The surface covered by the binder lay on one side of glucosamine 6-phosphate N-acetyltransferase from Mucorineae, where a helix runs beside a strand and its neighbouring loops. The binder was a 91-residue miniprotein. All structures and binding outcomes described here were computational estimates, and none was measured.

Target sequence: MSNSRSIQITQLTNKTISKEHLNQLVCLVQQQLSSSTTKESVLAALSSTQSVILGAFSDDILVGTASLVYSHCVTGTRVHIEDVVVDSEQRGKGIGTYLINETIDRAKKLQAKSIDLTSRPDREAANKLYRKLGFVQRETNVYRYASP

Starting binder sequence: SRAKKAIKKLLKLLKKKKLKNPYNYYKFIMRYARKNGLKRVKKAARKFFAAVADSGSSPEEIQKKVIRKFKKVLASADDDDDDGKKKKKKK

Predicted starting complex, target first:
Amino acid sequence: MSNSRSIQITQLTNKTISKEHLNQLVCLVQQQLSSSTTKESVLAALSSTQSVILGAFSDDILVGTASLVYSHCVTGTRVHIEDVVVDSEQRGKGIGTYLINETIDRAKKLQAKSIDLTSRPDREAANKLYRKLGFVQRETNVYRYASP
Amino acid sequence: SRAKKAIKKLLKLLKKKKLKNPYNYYKFIMRYARKNGLKRVKKAARKFFAAVADSGSSPEEIQKKVIRKFKKVLASADDDDDDGKKKKKKK
Repeated sequence: MSNSRSIQITQLTNKTISKEHLNQLVCLVQQQLSSSTTKESVLAALSSTQSVILGAFSDDILVGTASLVYSHCVTGTRVHIEDVVVDSEQRGKGIGTYLINETIDRAKKLQAKSIDLTSRPDREAANKLYRKLGFVQRETNVYRYASP
Repeated sequence: SRAKKAIKKLLKLLKKKKLKNPYNYYKFIMRYARKNGLKRVKKAARKFFAAVADSGSSPEEIQKKVIRKFKKVLASADDDDDDGKKKKKKK
């Protein structure tokens, strides 16, 4: 008998997130994305009015997250997808696809002029997924301020 | 009992695991508890995770804490053929 439970994608907010789910989100991000992440930084992101933090759940366990960050720029509404992570033990099950499709759907509802993300060249599986889902590599420069 | 057997097996599995953080133990235990219908184990896993999620404990300390927690759960299963209130009512 196969496991028939589906992955549930839901928005996480500072007002609705349980302490258990908050701890899971902090741990998932610390483990898979940035060890410097704190509960305070996660709560700040959950409180932002222009960020939509998504959680992917399997049997009440957080197995992935993605963030949609948007800005109403003078040239139109722009969406960036940030902080995409899938629990390493749960990869290969389409969780990344579910998360990214949800962010795209929400960006369309925001009437976004553009939906962008950045990804390191060595993230081969993620980059393949983004191309499969319709993202194209842009020919543009990305600059980072060297000494904030 | 069936619950006692399942908790003994869980404890053996936890002793073999060398996971880096409490979240990995929490995920494993919650999935195990769900597959085996073990409400008491789910409750204990939540309490374990709440106690250690922010602790900064080493992997070794985390493993010791999870083993200690579930040894107590097993002992309660051994000492408890029914809930304590119900057992007290009949000698």

Each step mutated the parent sequence, meaning the best design up to that point, and was compared with it. The starting binder had no reliably predicted position on the target.

Step 1 placed valine at the binder's loop position Asn21 and aspartate in place of Tyr26 in helix 2, and was predicted to be harmful. Neither parent nor variant docked convincingly, so no contact could explain the result.

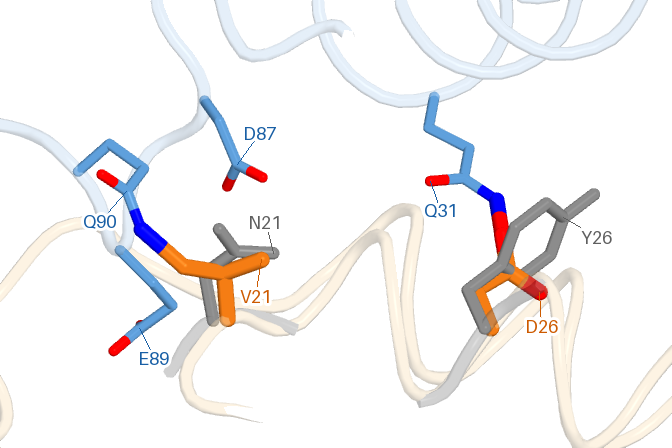
Valine for Asn21 and aspartate for Tyr26 near target Gln31, Asp87, Glu89 and Gln90, with the old binder laid onto the new pose (old side chains gray, new orange, target residues blue). In every panel, a dashed line is a polar contact in that particular model; some don't hold up in repeat predictions, and the text doesn't count them.

Glutamate in place of Lys27 (helix 2) and leucine in place of Arg46 (helix 3) were predicted to be harmful in step 2. The pair made the binder less positive, but with its placement still uncertain, the cause remained open.

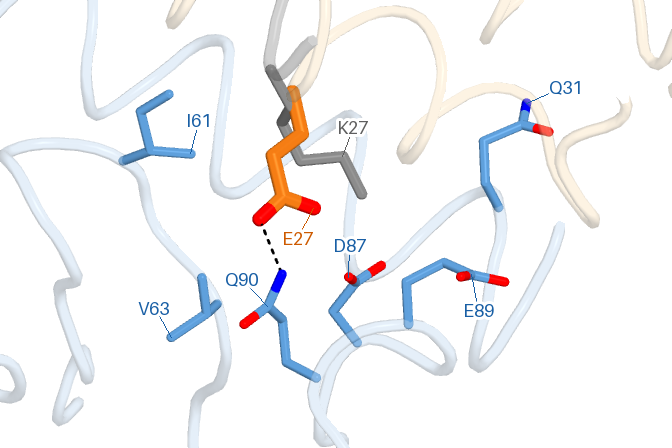
Glutamate in place of Lys27, with target Ile61, Asp87 and Glu89.

Step 3, with histidine in place of Asn21 and tyrosine in place of Phe49 (helix 3), was also predicted to be harmful. Again there was no dependable interface to interpret, and the starting sequence remained the parent.

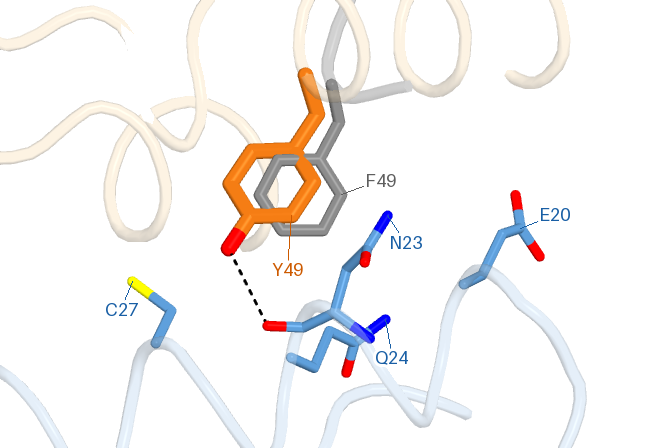
Tyrosine in place of Phe49, with target Glu20, Asn23, Gln24 and Cys27.

In step 4, tyrosine in place of Arg34 (helix 2) and lysine in place of Arg68 (helix 4) were predicted to be helpful. A well-defined binding mode appeared, with Tyr34 resting against the target's loop residue Asp59 and Lys68 making no persistent contact. The ring may have offered the loop a firmer surface than a flexible arginine, although the mutations were not tested separately. Both were carried forward.

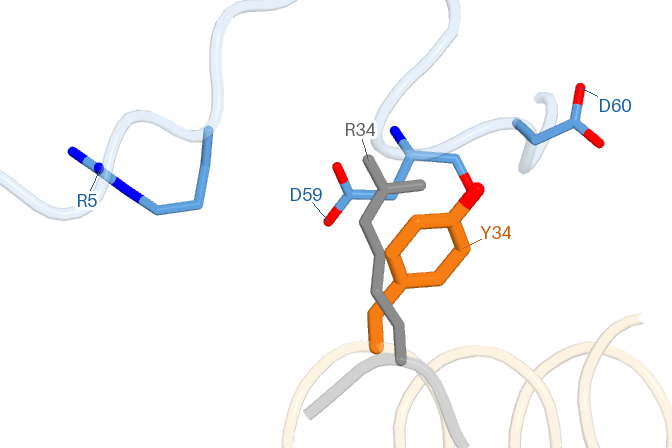
Tyrosine in place of Arg34, with target Arg5, Asp59 and Asp60.

Step 5 introduced arginine in place of Met30 (helix 2) and serine in place of Ala53 (a loop), and was predicted to be very harmful. Met30 had lain against the target's Ile61, and Ala53 against the target's Asn23; the variant had no reliable placement. Both mutations made a nonpolar contact polar, and a charge beside isoleucine may have been especially costly.

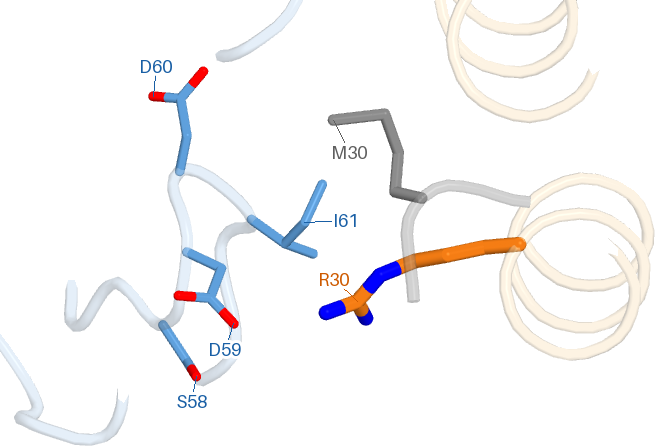
Arginine in place of Met30, with target Asp59, Asp60 and Ile61.

Tyrosine in place of Arg46, the only mutation in step 6, was predicted to be harmful. The arginine had formed a salt bridge with the target's Asp60, and without it the docking became uncertain. A neutral ring cannot supply that charge pairing, which probably accounted for the loss.

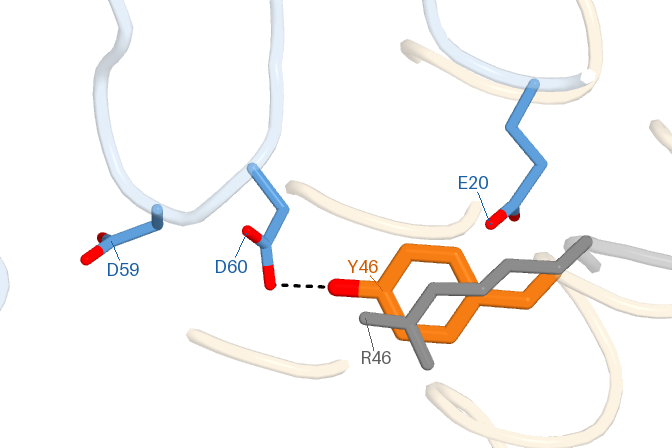
Tyrosine in place of Arg46, with target Glu20, Asp59 and Asp60.

In step 7, aspartate in place of Asn24 (helix 2) was predicted to be harmless, leaving the design about level with its parent. Either side chain only grazed the target's Gln31. The binder's Arg31 gained a salt bridge with the target's Asp87, to no evident advantage, and the mutation was not kept.

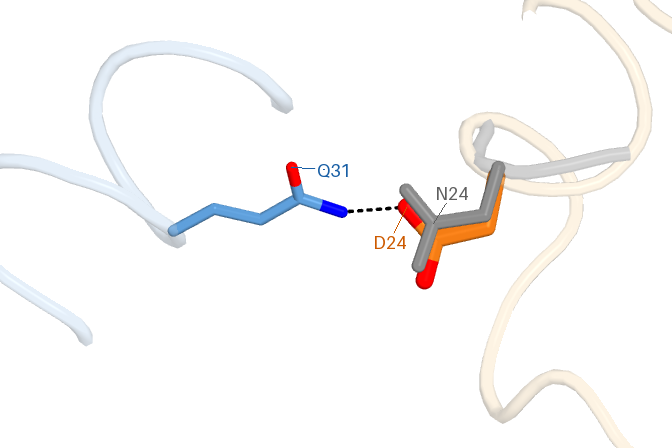
Aspartate in place of Asn24, with target Gln31.

Step 8 combined glutamate in place of Tyr23 (helix 2) with histidine in place of Arg46, and was predicted to be harmful. Tyr23 had lain across Gln24, Cys27 and Leu28 of the target helix and hydrogen-bonded to the backbone of the target's Leu62. The variant could not be placed reliably. Either a carboxylate on this partly hydrophobic patch or the loss of the arginine's bridge to target Asp60 could have been responsible.

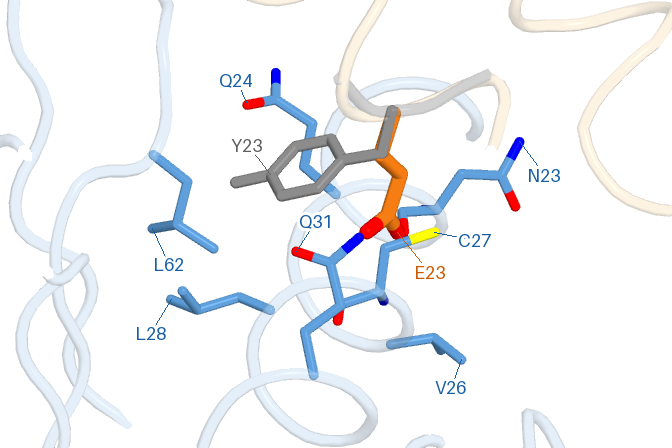
Glutamate in place of Tyr23, laid onto the earlier design's pose, with target Gln24, Cys27, Leu28 and Leu62.

Phenylalanine in place of Tyr34, together with alanine in place of the loop residue Asp54, was predicted to be harmful in step 9. Tyr34 had contacted the target's Asp59 and Asp54 had paired with the target's Lys39, whereas the variant lacked a defined binding mode. Alanine could not keep the salt bridge, and a ring without its hydroxyl may have suited the acidic loop less well.

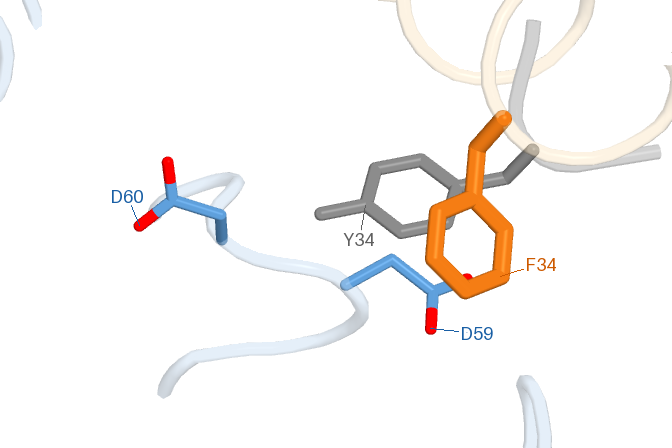
Phenylalanine in place of Tyr34, with target Asp59 and Asp60.

Step 10 brought phenylalanine in place of Tyr23 and aspartate in place of Asn24, and was predicted to be helpful. Phe23 still covered the target's Gln24, Cys27 and Leu28 but gave up the hydrogen bond to Leu62, while Asp24 stayed marginal beside target Gln31. The binder's Tyr26 gained a hydrogen bond to the backbone of target Asp60, and Tyr34 also bonded to that residue. Because Asp24 alone had changed little, the benefit probably came from Phe23, whose nonpolar ring may have settled better on this patch. Both mutations were retained.

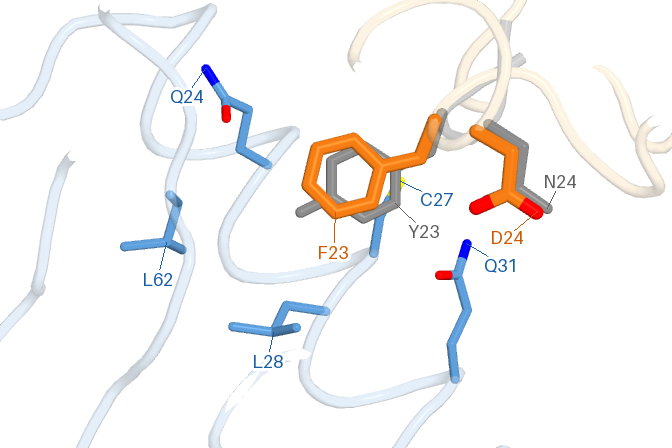
Phenylalanine for Tyr23 and aspartate for Asn24, with target Gln24, Cys27, Leu28 and Gln31.

In step 11, phenylalanine in place of Tyr26 was predicted to be helpful. The ring remained against the target's Glu20 and Gln24, while the hydrogen bonds to Glu20 and the Asp60 backbone disappeared. Those bonds may not have repaid the cost of stripping water from the hydroxyl, leaving ring packing as the useful contribution. This variant became the parent sequence.

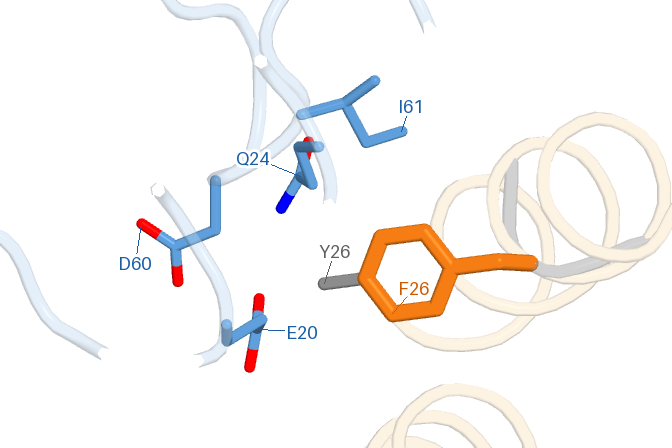
Phenylalanine in place of Tyr26, with target Glu20, Gln24, Asp60 and Ile61.

Step 12, with tyrosine in place of Phe23 and valine in place of Tyr34, was predicted to be harmful. Tyr23 recovered its bond to the target's Leu62 backbone and also reached target Gln31. Val34 still touched the target's Asp59 but lost the packing and hydrogen bond with Asp60. The short side chain seemed a poor match for that loop, though the restored hydroxyl at position 23 may have shared the blame.

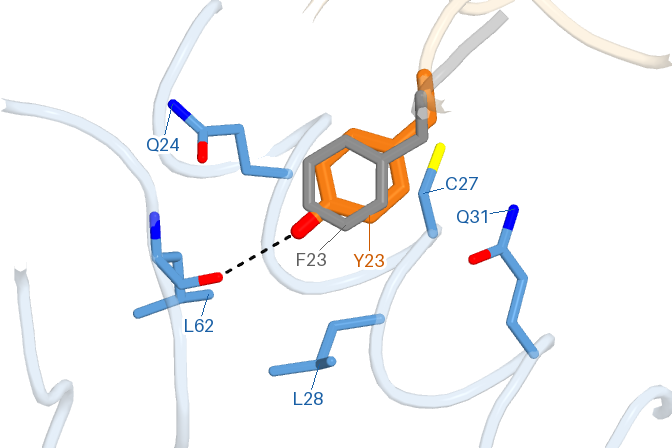
Tyrosine in place of Phe23, with target Gln24, Cys27, Leu28, Gln31 and Leu62.

Leucine in place of Asn21 was predicted to be very harmful in step 13. The asparagine had hydrogen-bonded to the target's Gln31, and the variant no longer docked convincingly. Leucine is similar in size but lacks the amide, suggesting that this loop position needed specific polar geometry, for the contact or for the loop's own shape.

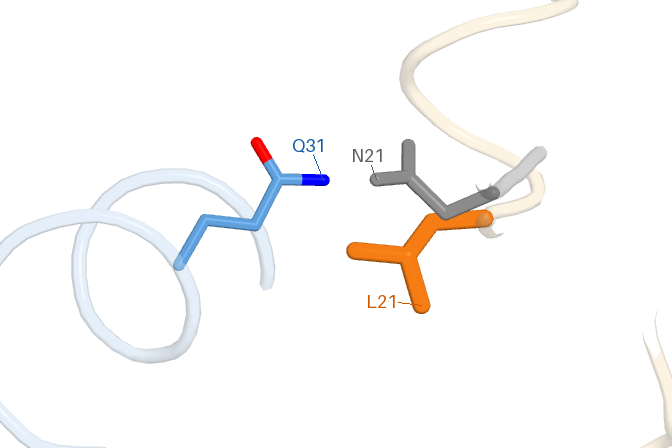
Leucine in place of Asn21, with target Gln31.

For step 14, valine in place of Phe23 and asparagine in place of Phe49 were predicted to be harmful. Val23 touched the target's Asn23, Gln24 and Cys27 but no longer reached Leu28. Phe49 had covered target Asn23, Gln24 and Cys27, whereas Asn49 lay against Glu20 and hydrogen-bonded to Asn23. Elsewhere, the binder's Asp24, Met30 and Ala50 gained contacts with target Gln31, Asp60 and Lys19, respectively, but Asn21 lost its bond to Gln31 and Arg46 its bridge to Glu20. The new contacts apparently could not replace broad aromatic packing.

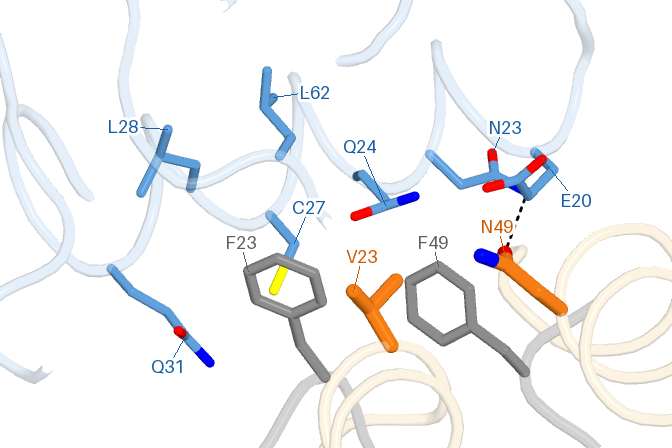
Valine for Phe23 and asparagine for Phe49, with target Glu20, Asn23, Gln24, Cys27 and Leu28.

Step 15 put leucine in place of both Phe23 and Lys27, and was predicted to be very harmful. No reliable placement remained. Besides the ring on the target helix, the binder lost a lysine that had served two purposes: its carbon chain lay on the target's Ile61 and its amino group paired with the target's Asp87. Leucine could imitate only the former.

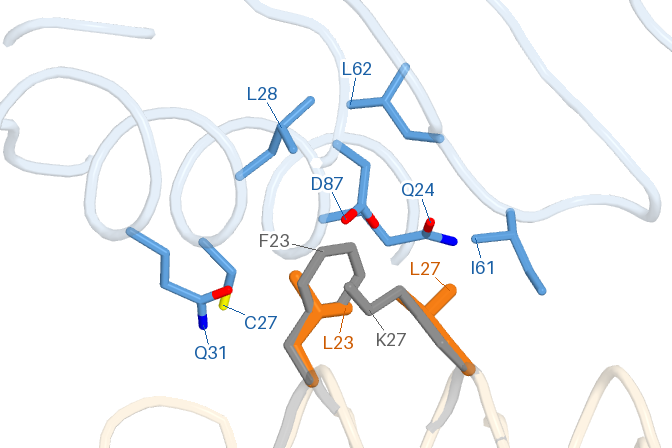
Leucine for Phe23 and Lys27, laid onto the earlier design's pose, with target Cys27, Leu28, Ile61 and Asp87.

Tyrosine in place of both Lys27 and Arg31 (helix 2), in step 16, was likewise predicted to be very harmful. Both residues had contacted the target's Ile61, with Lys27 also bridging to Asp87, and the variant's position was uncertain. Bulky neutral rings may have crowded the strand while removing charge that complemented the acidic loop nearby.

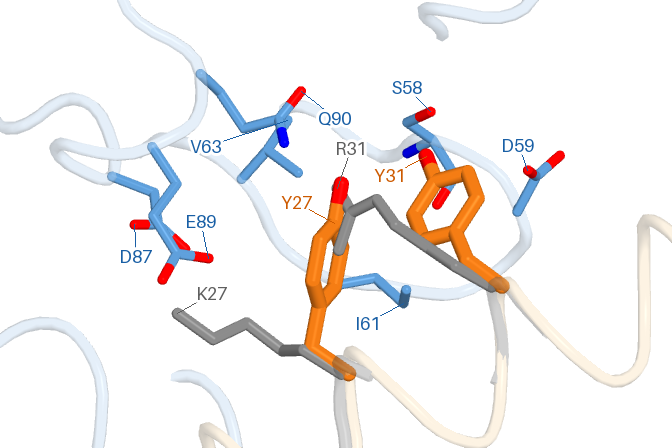
Tyrosine for Lys27 and Arg31, laid onto the earlier design's pose, with target Ile61, Asp87 and Glu89.

In step 17, isoleucine in place of Arg46 and glutamine in place of Asp54 were predicted to be harmful. Ile46 kept the packing against the target's Glu20 but not the salt bridges to Glu20 and Asp60. Gln54 exchanged the bridge to target Lys39 for a hydrogen bond to target Gln30. Neutral contacts appeared to be poor substitutes for charge pairs, though the two losses could not be separated.

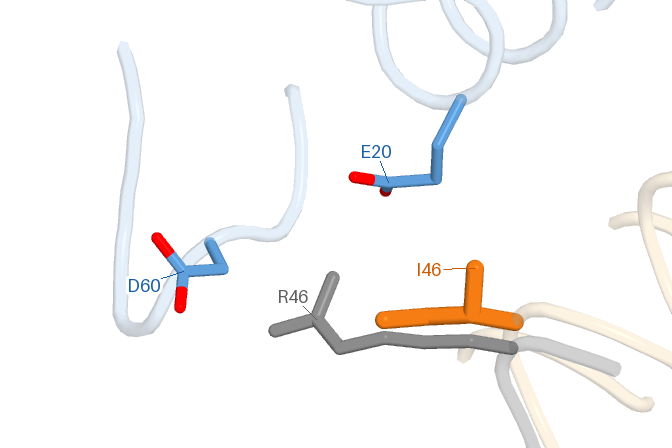
Isoleucine in place of Arg46, with target Glu20 and Asp60.

Step 18 introduced glutamate in place of Ala50 (helix 3) and valine in place of Ala53, and was predicted to be helpful. Position 50 had no lasting target contact before or after, and Val53 lay against the target's Asn23 as alanine had. The larger side chain may have fitted more snugly, but the unchanged contacts did not establish a cause. Both mutations entered the parent sequence.

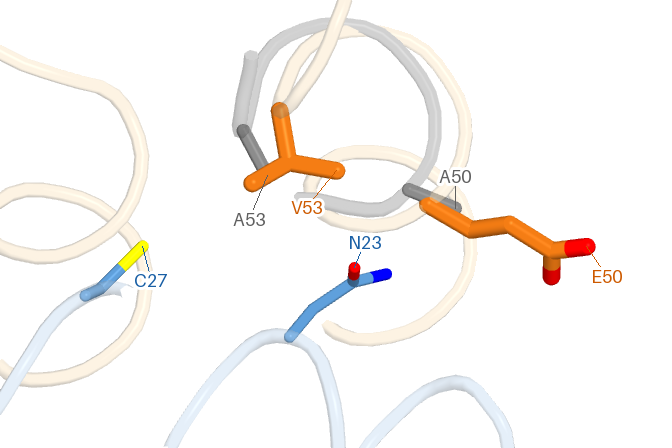
Valine for Ala53 and glutamate for Ala50, with target Asn23 and Cys27.

Arginine in place of Lys15 (helix 1) was predicted to be harmless in step 19, with essentially no change. The mutation preserved the charge at a position without sustained target contact, and was not adopted.

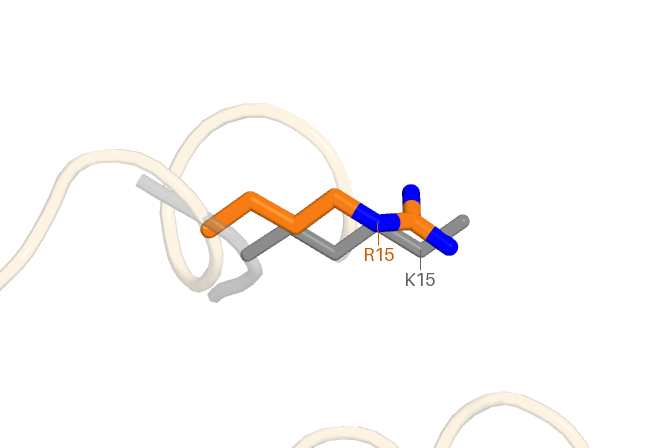
Arginine in place of Lys15, with no target residue close enough to be drawn.

The best design was that of step 18, carrying Phe23, Asp24, Phe26, Tyr34, Glu50, Val53 and Lys68. It had a confidently modelled interface and was predicted to bind far better than the starting binder.

Final binder sequence: SRAKKAIKKLLKLLKKKKLKNPFDYFKFIMRYAYKNGLKRVKKAARKFFEAVVDSGSSPEEIQKKVIKKFKKVLASADDDDDDGKKKKKKK

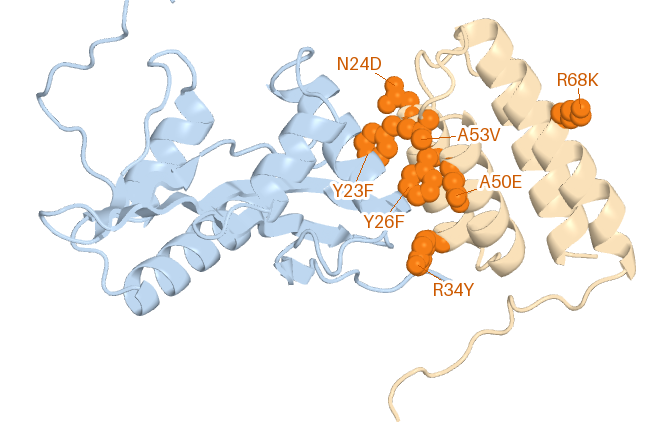
The final complex, with the target pale blue, the binder pale orange and side chains differing from the start as orange spheres.

Overall, the predictions favored a nonpolar core bordered by matched polar groups. Binder Phe23, Phe26 and Phe49 covered the target helix from Glu20 to Leu28, with Val53 against its Asn23 and Met30 on the strand residue Ile61. At the border, the predictions favored long basic side chains: Lys27 and Arg31 crossed the target's Ile61 to reach Asp87 and Glu89, respectively, and Arg46 paired with Glu20 and Asp60. They also favored an acid at position 54 for target Lys39, asparagine at 21 for target Gln31, and tyrosine at 34 for target Asp59 and Asp60.

The changes to avoid, on these predictions, were shrinking or charging the core side chains, adding a hydroxyl to the ring at position 26 and probably 23, neutralizing the salt bridges, and making position 21 hydrophobic. The evidence was most direct at binder positions 21, 26 and 46, where single mutations changed the outcome; the other preferences rested on paired mutations and modelled contacts.